Researcher: The target is the DNA-binding protein HB1 from Actinomycetes, with this sequence: MSVNRTELIAAIADRSGLSKSDADKAIAALQEVLVDSLSKGEAVKITGLLSVERTERAARKGRNPRTGDEIEIPAGYGVKISAGSNLKKAVSNK

The starting design is a 65-residue minibinder: MSDSDLRGIFFTIYEVAKEIDPILYEGVSEAIFDKLFERFKSELASGNADNFDIDEQLLIAKAES

The two are predicted to dock like this:
Amino acid sequence: MSVNRTELIAAIADRSGLSKSDADKAIAALQEVLVDSLSKGEAVKITGLLSVERTERAARKGRNPRTGDEIEIPAGYGVKISAGSNLKKAVSNK
Amino acid sequence: MSDSDLRGIFFTIYEVAKEIDPILYEGVSEAIFDKLFERFKSELASGNADNFDIDEQLLIAKAES
Repeated sequence: MSVNRTELIAAIADRSGLSKSDADKAIAALQEVLVDSLSKGEAVKITGLLSVERTERAARKGRNPRTGDEIEIPAGYGVKISAGSNLKKAVSNK
Repeated sequence: MSDSDLRGIFFTIYEVAKEIDPILYEGVSEAIFDKLFERFKSELASGNADNFDIDEQLLIAKAES
């Protein structure tokens, strides 16, 4: 899992001209801002990329597709991602 | 944007969700994470990625394992 972060840091540093150390700090700060904002119930929108917000979900039933057993999905909070145009283009270009 | 770049972006949001509810994310394997990412990509490709609840999808993916 840390490999995904390392590759992203390298790509950001290369494109921005920042050092990998500074790119790492920027990503860590982004994570902290997102955690703080969502914990307060505030959405974060990065225009063209994505928006992230905390949602409430009601309890519901689902199924394990391998066994057919019912799965309880409890009520709670979730982190919702809404994709912007750049993410949608990323999939289309493949 | 490469698949690797998209995966890194998704991982960043995954880490945010994990920090908010770390108990839900205990013991999540790379295989389960890969299922989440593939679902996110599938939702993007089908035009349905306006409402992807990562915690709910995690619960479903864990049950499918």

How does it sit on the target?

Modeller: Every structure and binding effect discussed here is inferred by computation, not observed in an experiment. The binder's first helix lays Phe10, Ile13, Val16, Ala17 and Ile20 along a hydrophobic surface that includes target Leu34, Leu38, Val79 and Ile81. Its second helix brings Leu44 against target Leu87 and Val91. Binder residues 49 to 54 pair their backbone with the target strand from Val79 to Ala83, and the third helix reaches toward target Arg60 and Ile73.

Researcher: What does Ser4Arg + Glu64Asp do?

Modeller: Ser4 hydrogen-bonds to target Glu7, and Glu64 rests on target Pro65. Predicted binding is about the same, so the start remains the working design. Arg4 lies against target Glu7, while Asp64 forms a salt bridge with target Arg66 and a hydrogen bond with target Asn64. Binder Ala63 loses its own bond to that asparagine, so gains and losses may cancel.

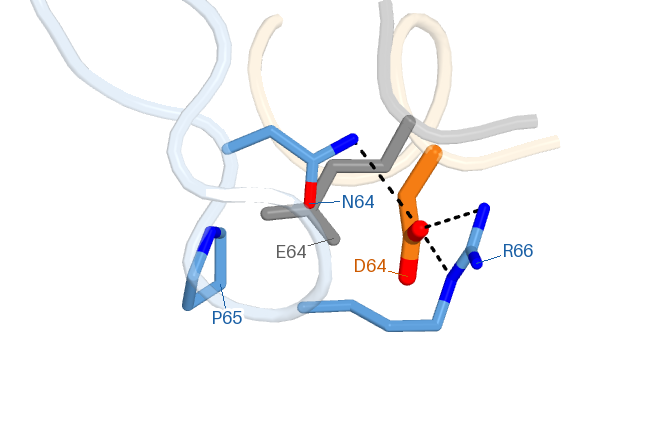
Glu64Asp beside target Asn64, Pro65 and Arg66, with the old side chain gray, the new one orange and target residues blue. Here and below, any dashes link polar atoms that lie close in one sampled model; the discussion ignores those that don't recur across predictions.

Researcher: And Ile13Leu + Lys62Leu?

Modeller: Ile13 touches target Leu50, Val52 and Ile81; Lys62 has no lasting partner on the target. The pair is predicted to strengthen binding greatly and becomes the working design. Leu13 keeps only target Ile81, and Leu62 stays unengaged. Nearby, binder Ile9 gains target Leu8 and Phe11 gains target Ser2, though other contacts lapse. The first helix may settle better, but the contacts explain neither the size of the gain nor which replacement supplies it.

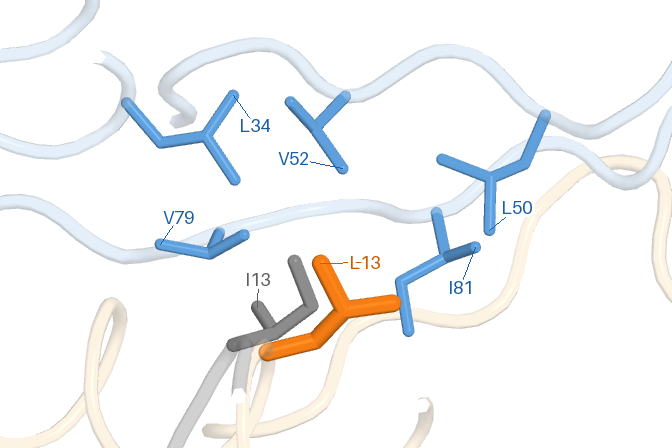
Ile13Leu among target Leu34, Leu50, Val52, Val79 and Ile81.

Researcher: How does Ser4Asn + Phe10Val fare?

Modeller: Ser4 bonds to target Glu7, and Phe10 leans on target Ile81. This candidate scores below the working design. Asn4 preserves the hydrogen bond, but Val10 makes no stable contact, so the smaller side chain at position 10 is the likelier cause.

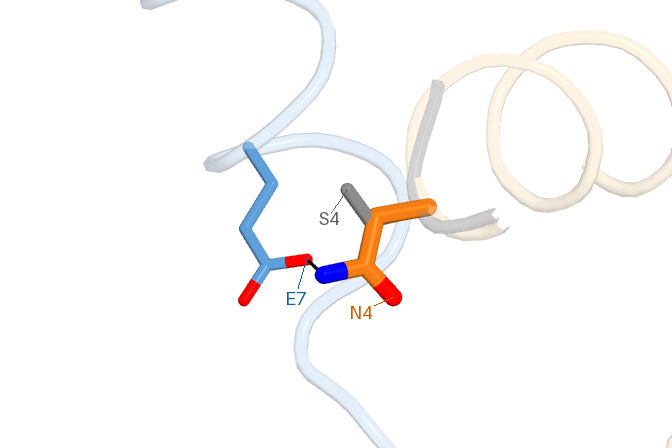
Ser4Asn next to target Glu7.

Researcher: What about Gly8Tyr + Asp55Tyr?

Modeller: Gly8 grazes target Asn4, Arg5 and Leu8. Asp55 sits on target Gly78 and hydrogen-bonds to the backbone of target Val79. Predicted binding is much weaker. Tyr8 reaches target Leu8 and Ile27, while Tyr55 leaves its backbone partner for target Arg57. That lost bond may matter, as may a bulky ring where glycine allows a close approach.

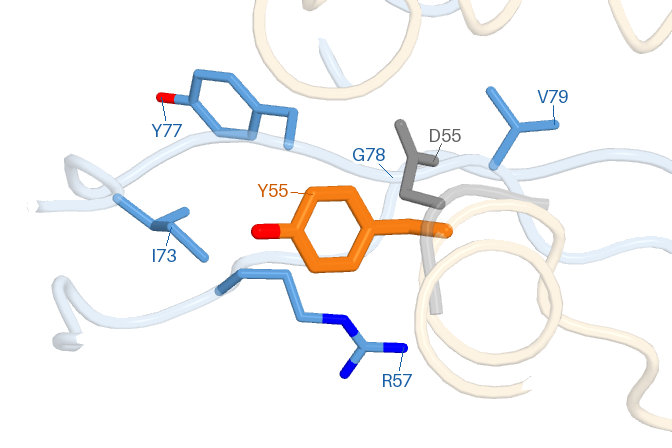
Asp55Tyr with target Arg57, Gly78 and Val79.

Researcher: What happens with Leu6Val + Phe11Leu?

Modeller: Leu6 only brushes target Leu87 and Val91, whereas Phe11 covers target Ser2, Asn4 and Arg5. The predicted effect is strongly negative. Val6 engages both of its neighbours, but Leu11 retains only target Arg5. Leucine probably cannot cover the target's N-terminal surface as a broad, flat ring does.

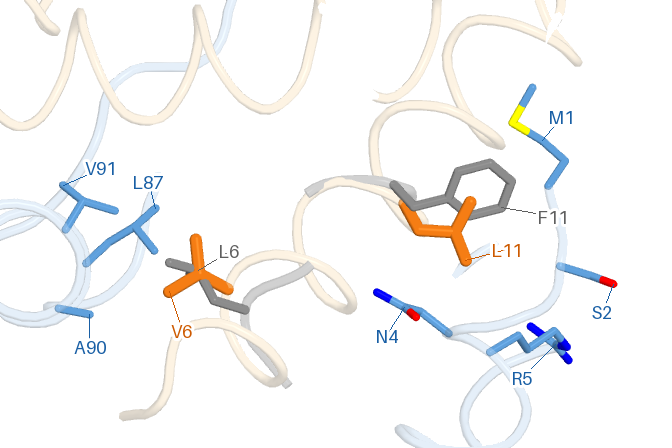
Phe11Leu and Leu6Val with target Ser2, Asn4, Arg5, Leu87 and Val91.

Researcher: And Asn51Thr + Phe52Trp, in the loop?

Modeller: Asn51 hydrogen-bonds to target Lys80, and Phe52 both presses against target Ile81 and pairs with its backbone. This candidate is predicted to bind more weakly. Thr51 touches the lysine without bonding, and Trp52 keeps only the backbone bond. Binder Ala49 also loses its backbone bond to target Ala83, suggesting that the pair disturbs the loop's alignment with the strand.

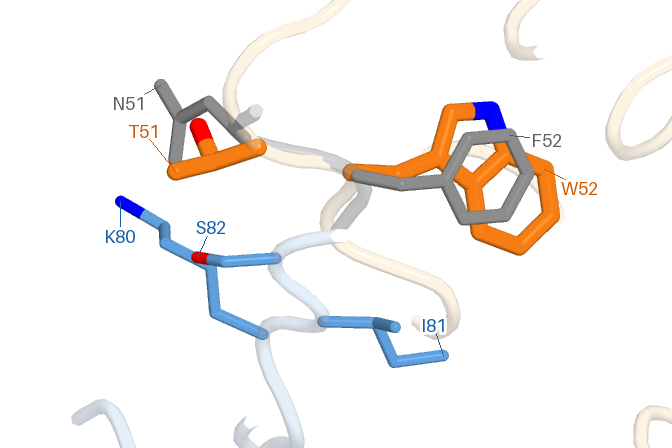
Phe52Trp and Asn51Thr along target Lys80, Ile81 and Ser82.

Researcher: What does Leu24Phe + Phe40Ala give?

Modeller: Leu24 just reaches target Arg57, and Phe40 contacts target Ile81. Together the replacements are predicted to weaken binding. Phe24 lies against the arginine, but Ala40 falls short of the target. Reducing a ring to a methyl group may leave a cavity that the new contact cannot offset.

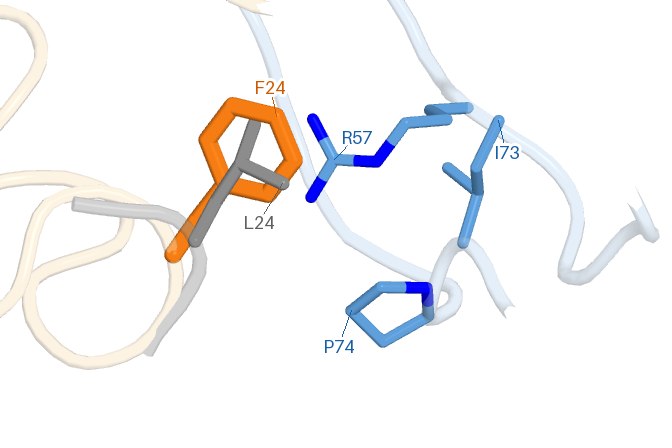
Leu24Phe near target Arg57, Ile73 and Pro74.

Researcher: How about Ala17Arg + Ile20Tyr?

Modeller: Ala17 faces target Val79, and Ile20 meets target Leu38 and Tyr77. The candidate scores far below the working design. No reliable bound arrangement emerges, so new contacts cannot be described. Plausibly, a long charged chain and a large ring overfill this hydrophobic patch.

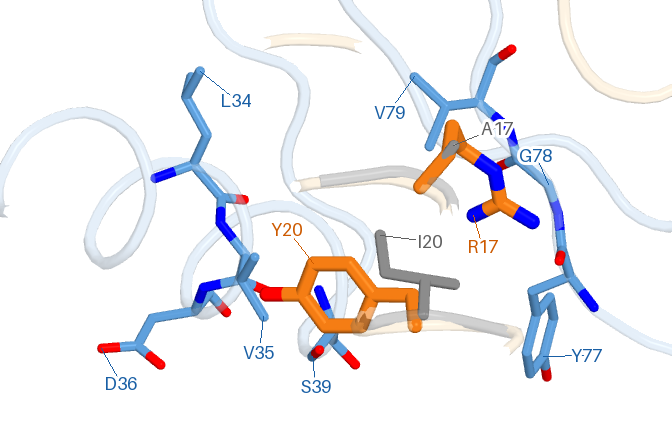
Ile20Tyr and Ala17Arg laid onto the earlier design's pose, near target Leu34, Val35, Tyr77 and Val79.

Researcher: And Phe10Tyr + Asp55Leu?

Modeller: Phe10 rests on target Ile81, while Asp55 bonds to the backbone of target Val79. Predicted binding is far weaker, and the binder's placement becomes uncertain. A leucine side chain cannot accept that hydrogen bond, and tyrosine would bring a hydroxyl into nonpolar surroundings. Either could be responsible.

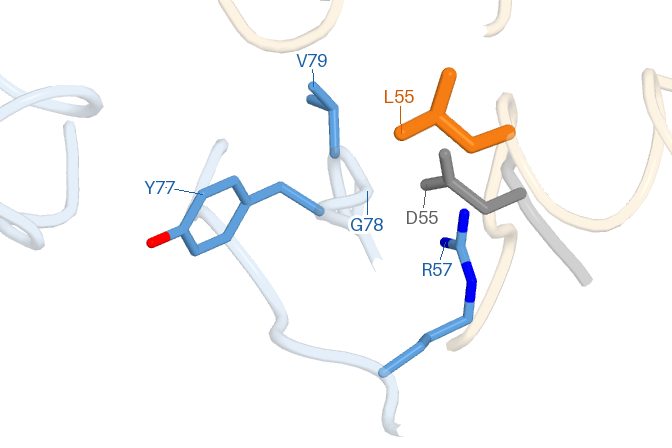
Asp55Leu with target Arg57, Tyr77, Gly78 and Val79.

Researcher: What comes of Leu44Glu + Glu56Arg?

Modeller: Leu44 nestles against target Leu87 and Val91; Glu56 has no persistent target contact in this design. The pair is predicted to weaken binding sharply, leaving no trustworthy model of the complex. Burying glutamate among hydrophobic residues is probably costly, and Arg56 might be repelled by target Arg60.

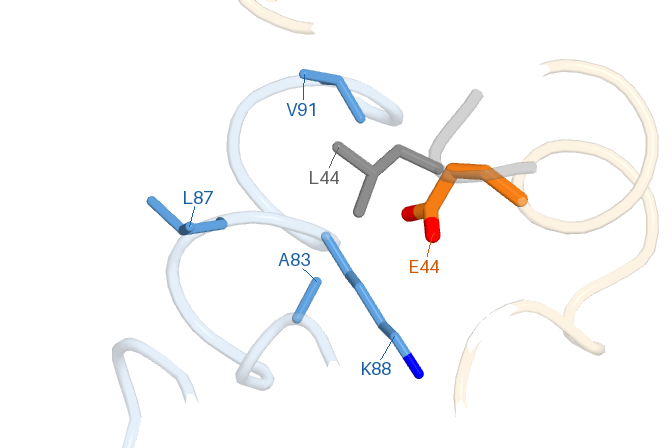
Leu44Glu with target Ala83, Leu87, Lys88 and Val91.

Researcher: And of Ser4Ala + Leu44Val?

Modeller: Ser4 bonds to target Glu7, and Leu44 again starts on target Leu87 and Val91. Predicted binding is essentially unchanged, so the working design stays. Ala4 touches the glutamate without a hydrogen bond, and Val44 keeps both partners while adding target Ala83 and Lys88. The serine's bond seems dispensable, and a smaller hydrophobic residue appears sufficient at 44.

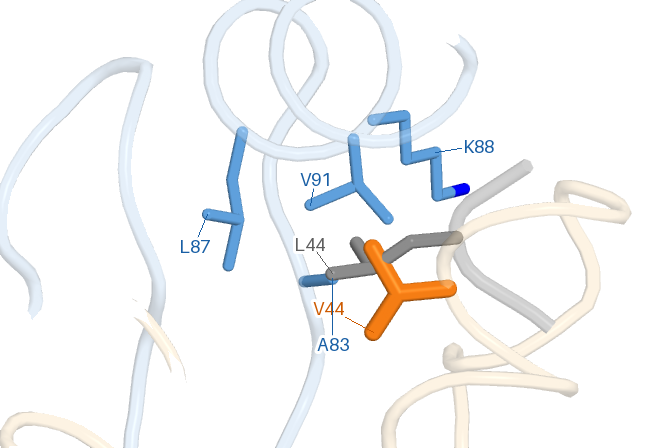
Leu44Val with target Ala83, Leu87, Lys88 and Val91.

Researcher: How does Ala17Ile + Glu19Tyr compare?

Modeller: Ala17 contacts target Val79; Glu19 hydrogen-bonds to target Gln31 and lies on target Val35. This candidate is predicted to bind much more weakly and cannot be placed with confidence. As with arginine, crowding at 17 is a reasonable guess, though losing the glutamate's bond could contribute.

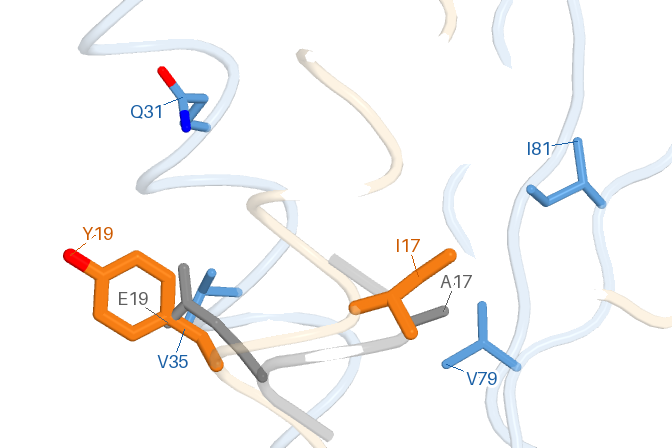
Glu19Tyr and Ala17Ile with target Gln31, Val35, Val79 and Ile81.

Researcher: What about Leu59Ile + Ala63Leu, in the third helix?

Modeller: Leu59 skims target Ile73, and Ala63 has no consistent target contact. The predicted effect is positive, and this becomes the working design. Ile59 settles onto target Ile73, Leu63 reaches target Gly62, Arg63 and Ile71, and binder Glu56 gains a salt bridge with target Arg60. The added nonpolar contact probably secures a loosely held helix, although the two contributions cannot be separated.

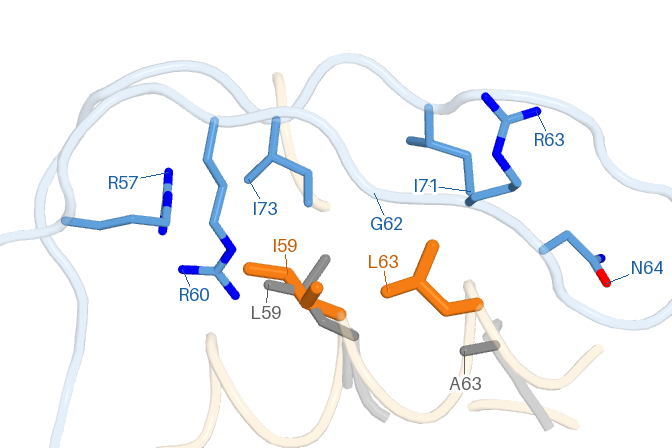
Ala63Leu and Leu59Ile with target Arg60, Gly62, Arg63, Ile71 and Ile73.

Researcher: And Glu15Gln + Ser46Ala?

Modeller: Glu15 makes marginal contact with target Gln31, and Ser46 has no regular target partner. Predicted binding is weaker. Neither new residue changes those relationships, but binder Thr12 loses target Arg5 and Gln31, and Leu13 loses target Val52. Removing a negative charge near that arginine might matter; the direct contacts offer no explanation.

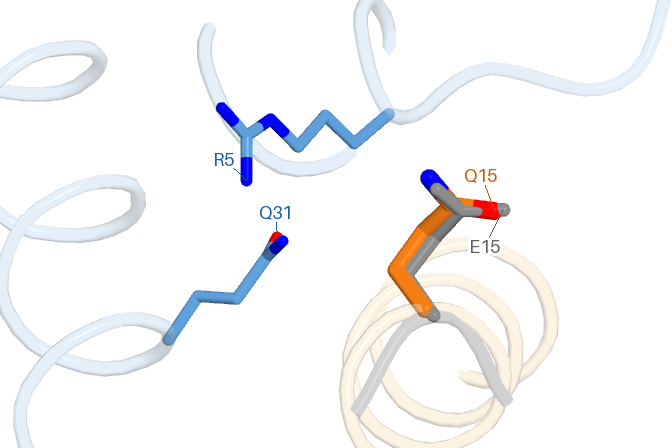
Glu15Gln near target Arg5 and Gln31.

Researcher: What does Ala17Gly + Phe40Met do?

Modeller: Ala17 sits on target Val79, and Phe40 on target Ile81. The candidate scores about level with the working design, which is retained. Gly17 hardly reaches the valine, and neither Met40 nor binder Phe10 holds the isoleucine, so those contacts appear negotiable. Position 17 seems to tolerate shrinking, and methionine may fill space at 40 that alanine leaves empty.

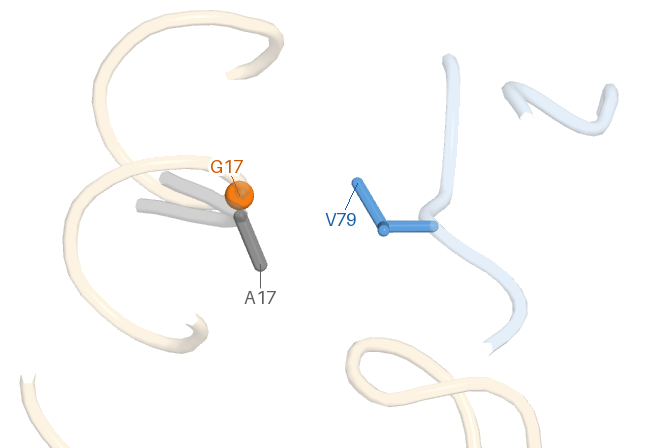
Ala17Gly opposite target Val79.

Researcher: How about Phe11Lys + Thr12Ile?

Modeller: Phe11 spans target Ser2, Asn4 and Arg5, while Thr12 bonds to that arginine and touches target Gln31. The predicted effect is negative. Lys11 merely grazes target Met1, and Ile12 shifts to target Ile27. Losing the ring's coverage, the hydroxyl's bond or both is the likely cost.

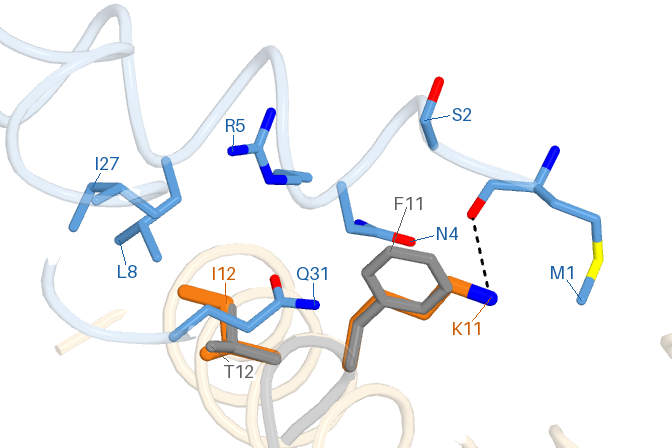
Thr12Ile and Phe11Lys with target Met1, Ser2, Asn4, Arg5, Ile27 and Gln31.

Researcher: And Val16Thr + Ile54Phe?

Modeller: Val16 fits against target Gln31, Leu34 and Val35. Ile54 touches target Val79 and Ile81 and pairs with the valine's backbone. Predicted binding is much weaker. Thr16 keeps only target Leu34, whereas Phe54 preserves the old contacts. That points toward a poorly accommodated hydroxyl at 16, though the larger ring may also shift the binder.

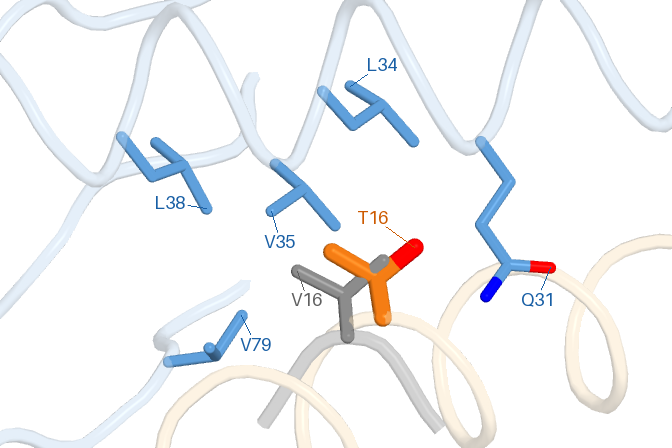
Val16Thr among target Gln31, Leu34, Val35, Leu38 and Val79.

Researcher: What happens with Phe11Lys + Glu15Asp?

Modeller: Phe11 lies across target Ser2, Asn4 and Arg5, and Glu15 brushes target Gln31. This candidate scores below the working design. Lys11 keeps target Asn4 and Arg5, while Asp15 only skims target Arg5 and Gln31. Lysine again covers less than the ring, and its charge may be unwelcome beside the arginine, though the shorter acid could share the blame.

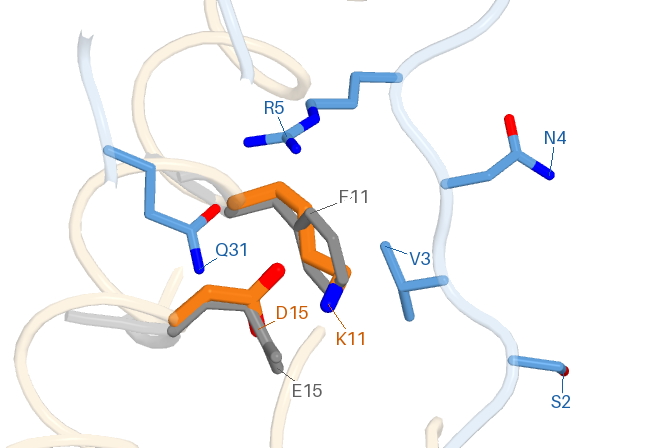
Phe11Lys and Glu15Asp with target Ser2, Asn4, Arg5 and Gln31.

Researcher: Which design comes out best overall?

Modeller: The one carrying Ile13Leu + Leu59Ile + Lys62Leu + Ala63Leu. It is predicted to bind far more tightly than the start, with a confidently modelled interface. Its sequence is: MSDSDLRGIFFTLYEVAKEIDPILYEGVSEAIFDKLFERFKSELASGNADNFDIDEQLIIALLES

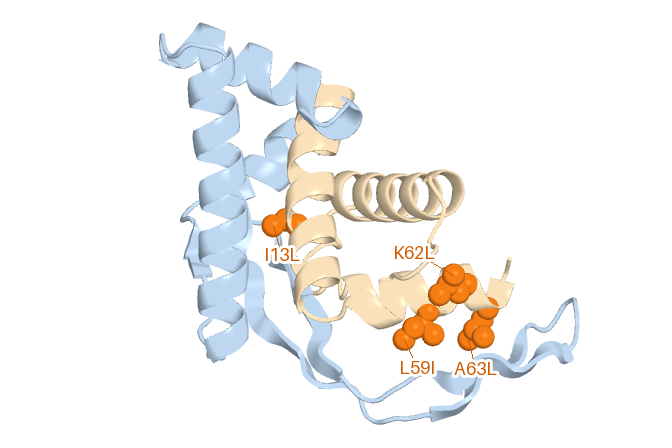
The whole final complex, with the target pale blue, the binder pale orange and side chains that differ from the start as orange spheres.

Researcher: So what does this target want from a binder?

Modeller: Because replacements come in pairs, preferences at single positions are inferences. On the first helix, the predictions favor a closely fitted hydrophobic face: Phe10 and Leu13 toward target Ile81, Val16 and Ile20 toward target Leu34, Val35 and Leu38, and a very small residue at 17, opposite target Val79. Beside target Arg5, they favor an aromatic ring at 11 and a hydrogen-bonding threonine at 12, with Glu15 retained nearby. Binder position 40 appears to need nonpolar bulk, and 44 a hydrophobic side chain such as leucine or valine, whereas position 4 is permissive.

The predictions also favor intact backbone pairing with the target's Val79 to Ala83 strand, supported by binder Asn51, Phe52, Ile54 and Asp55, and branched hydrophobic residues at 59 and 63 to meet target Ile73 and Ile71. They disfavor candidates with bulk at binder position 8 or 17, polarity at 16, charge at 44, or loss of the ring at 11 or the carboxylate at 55.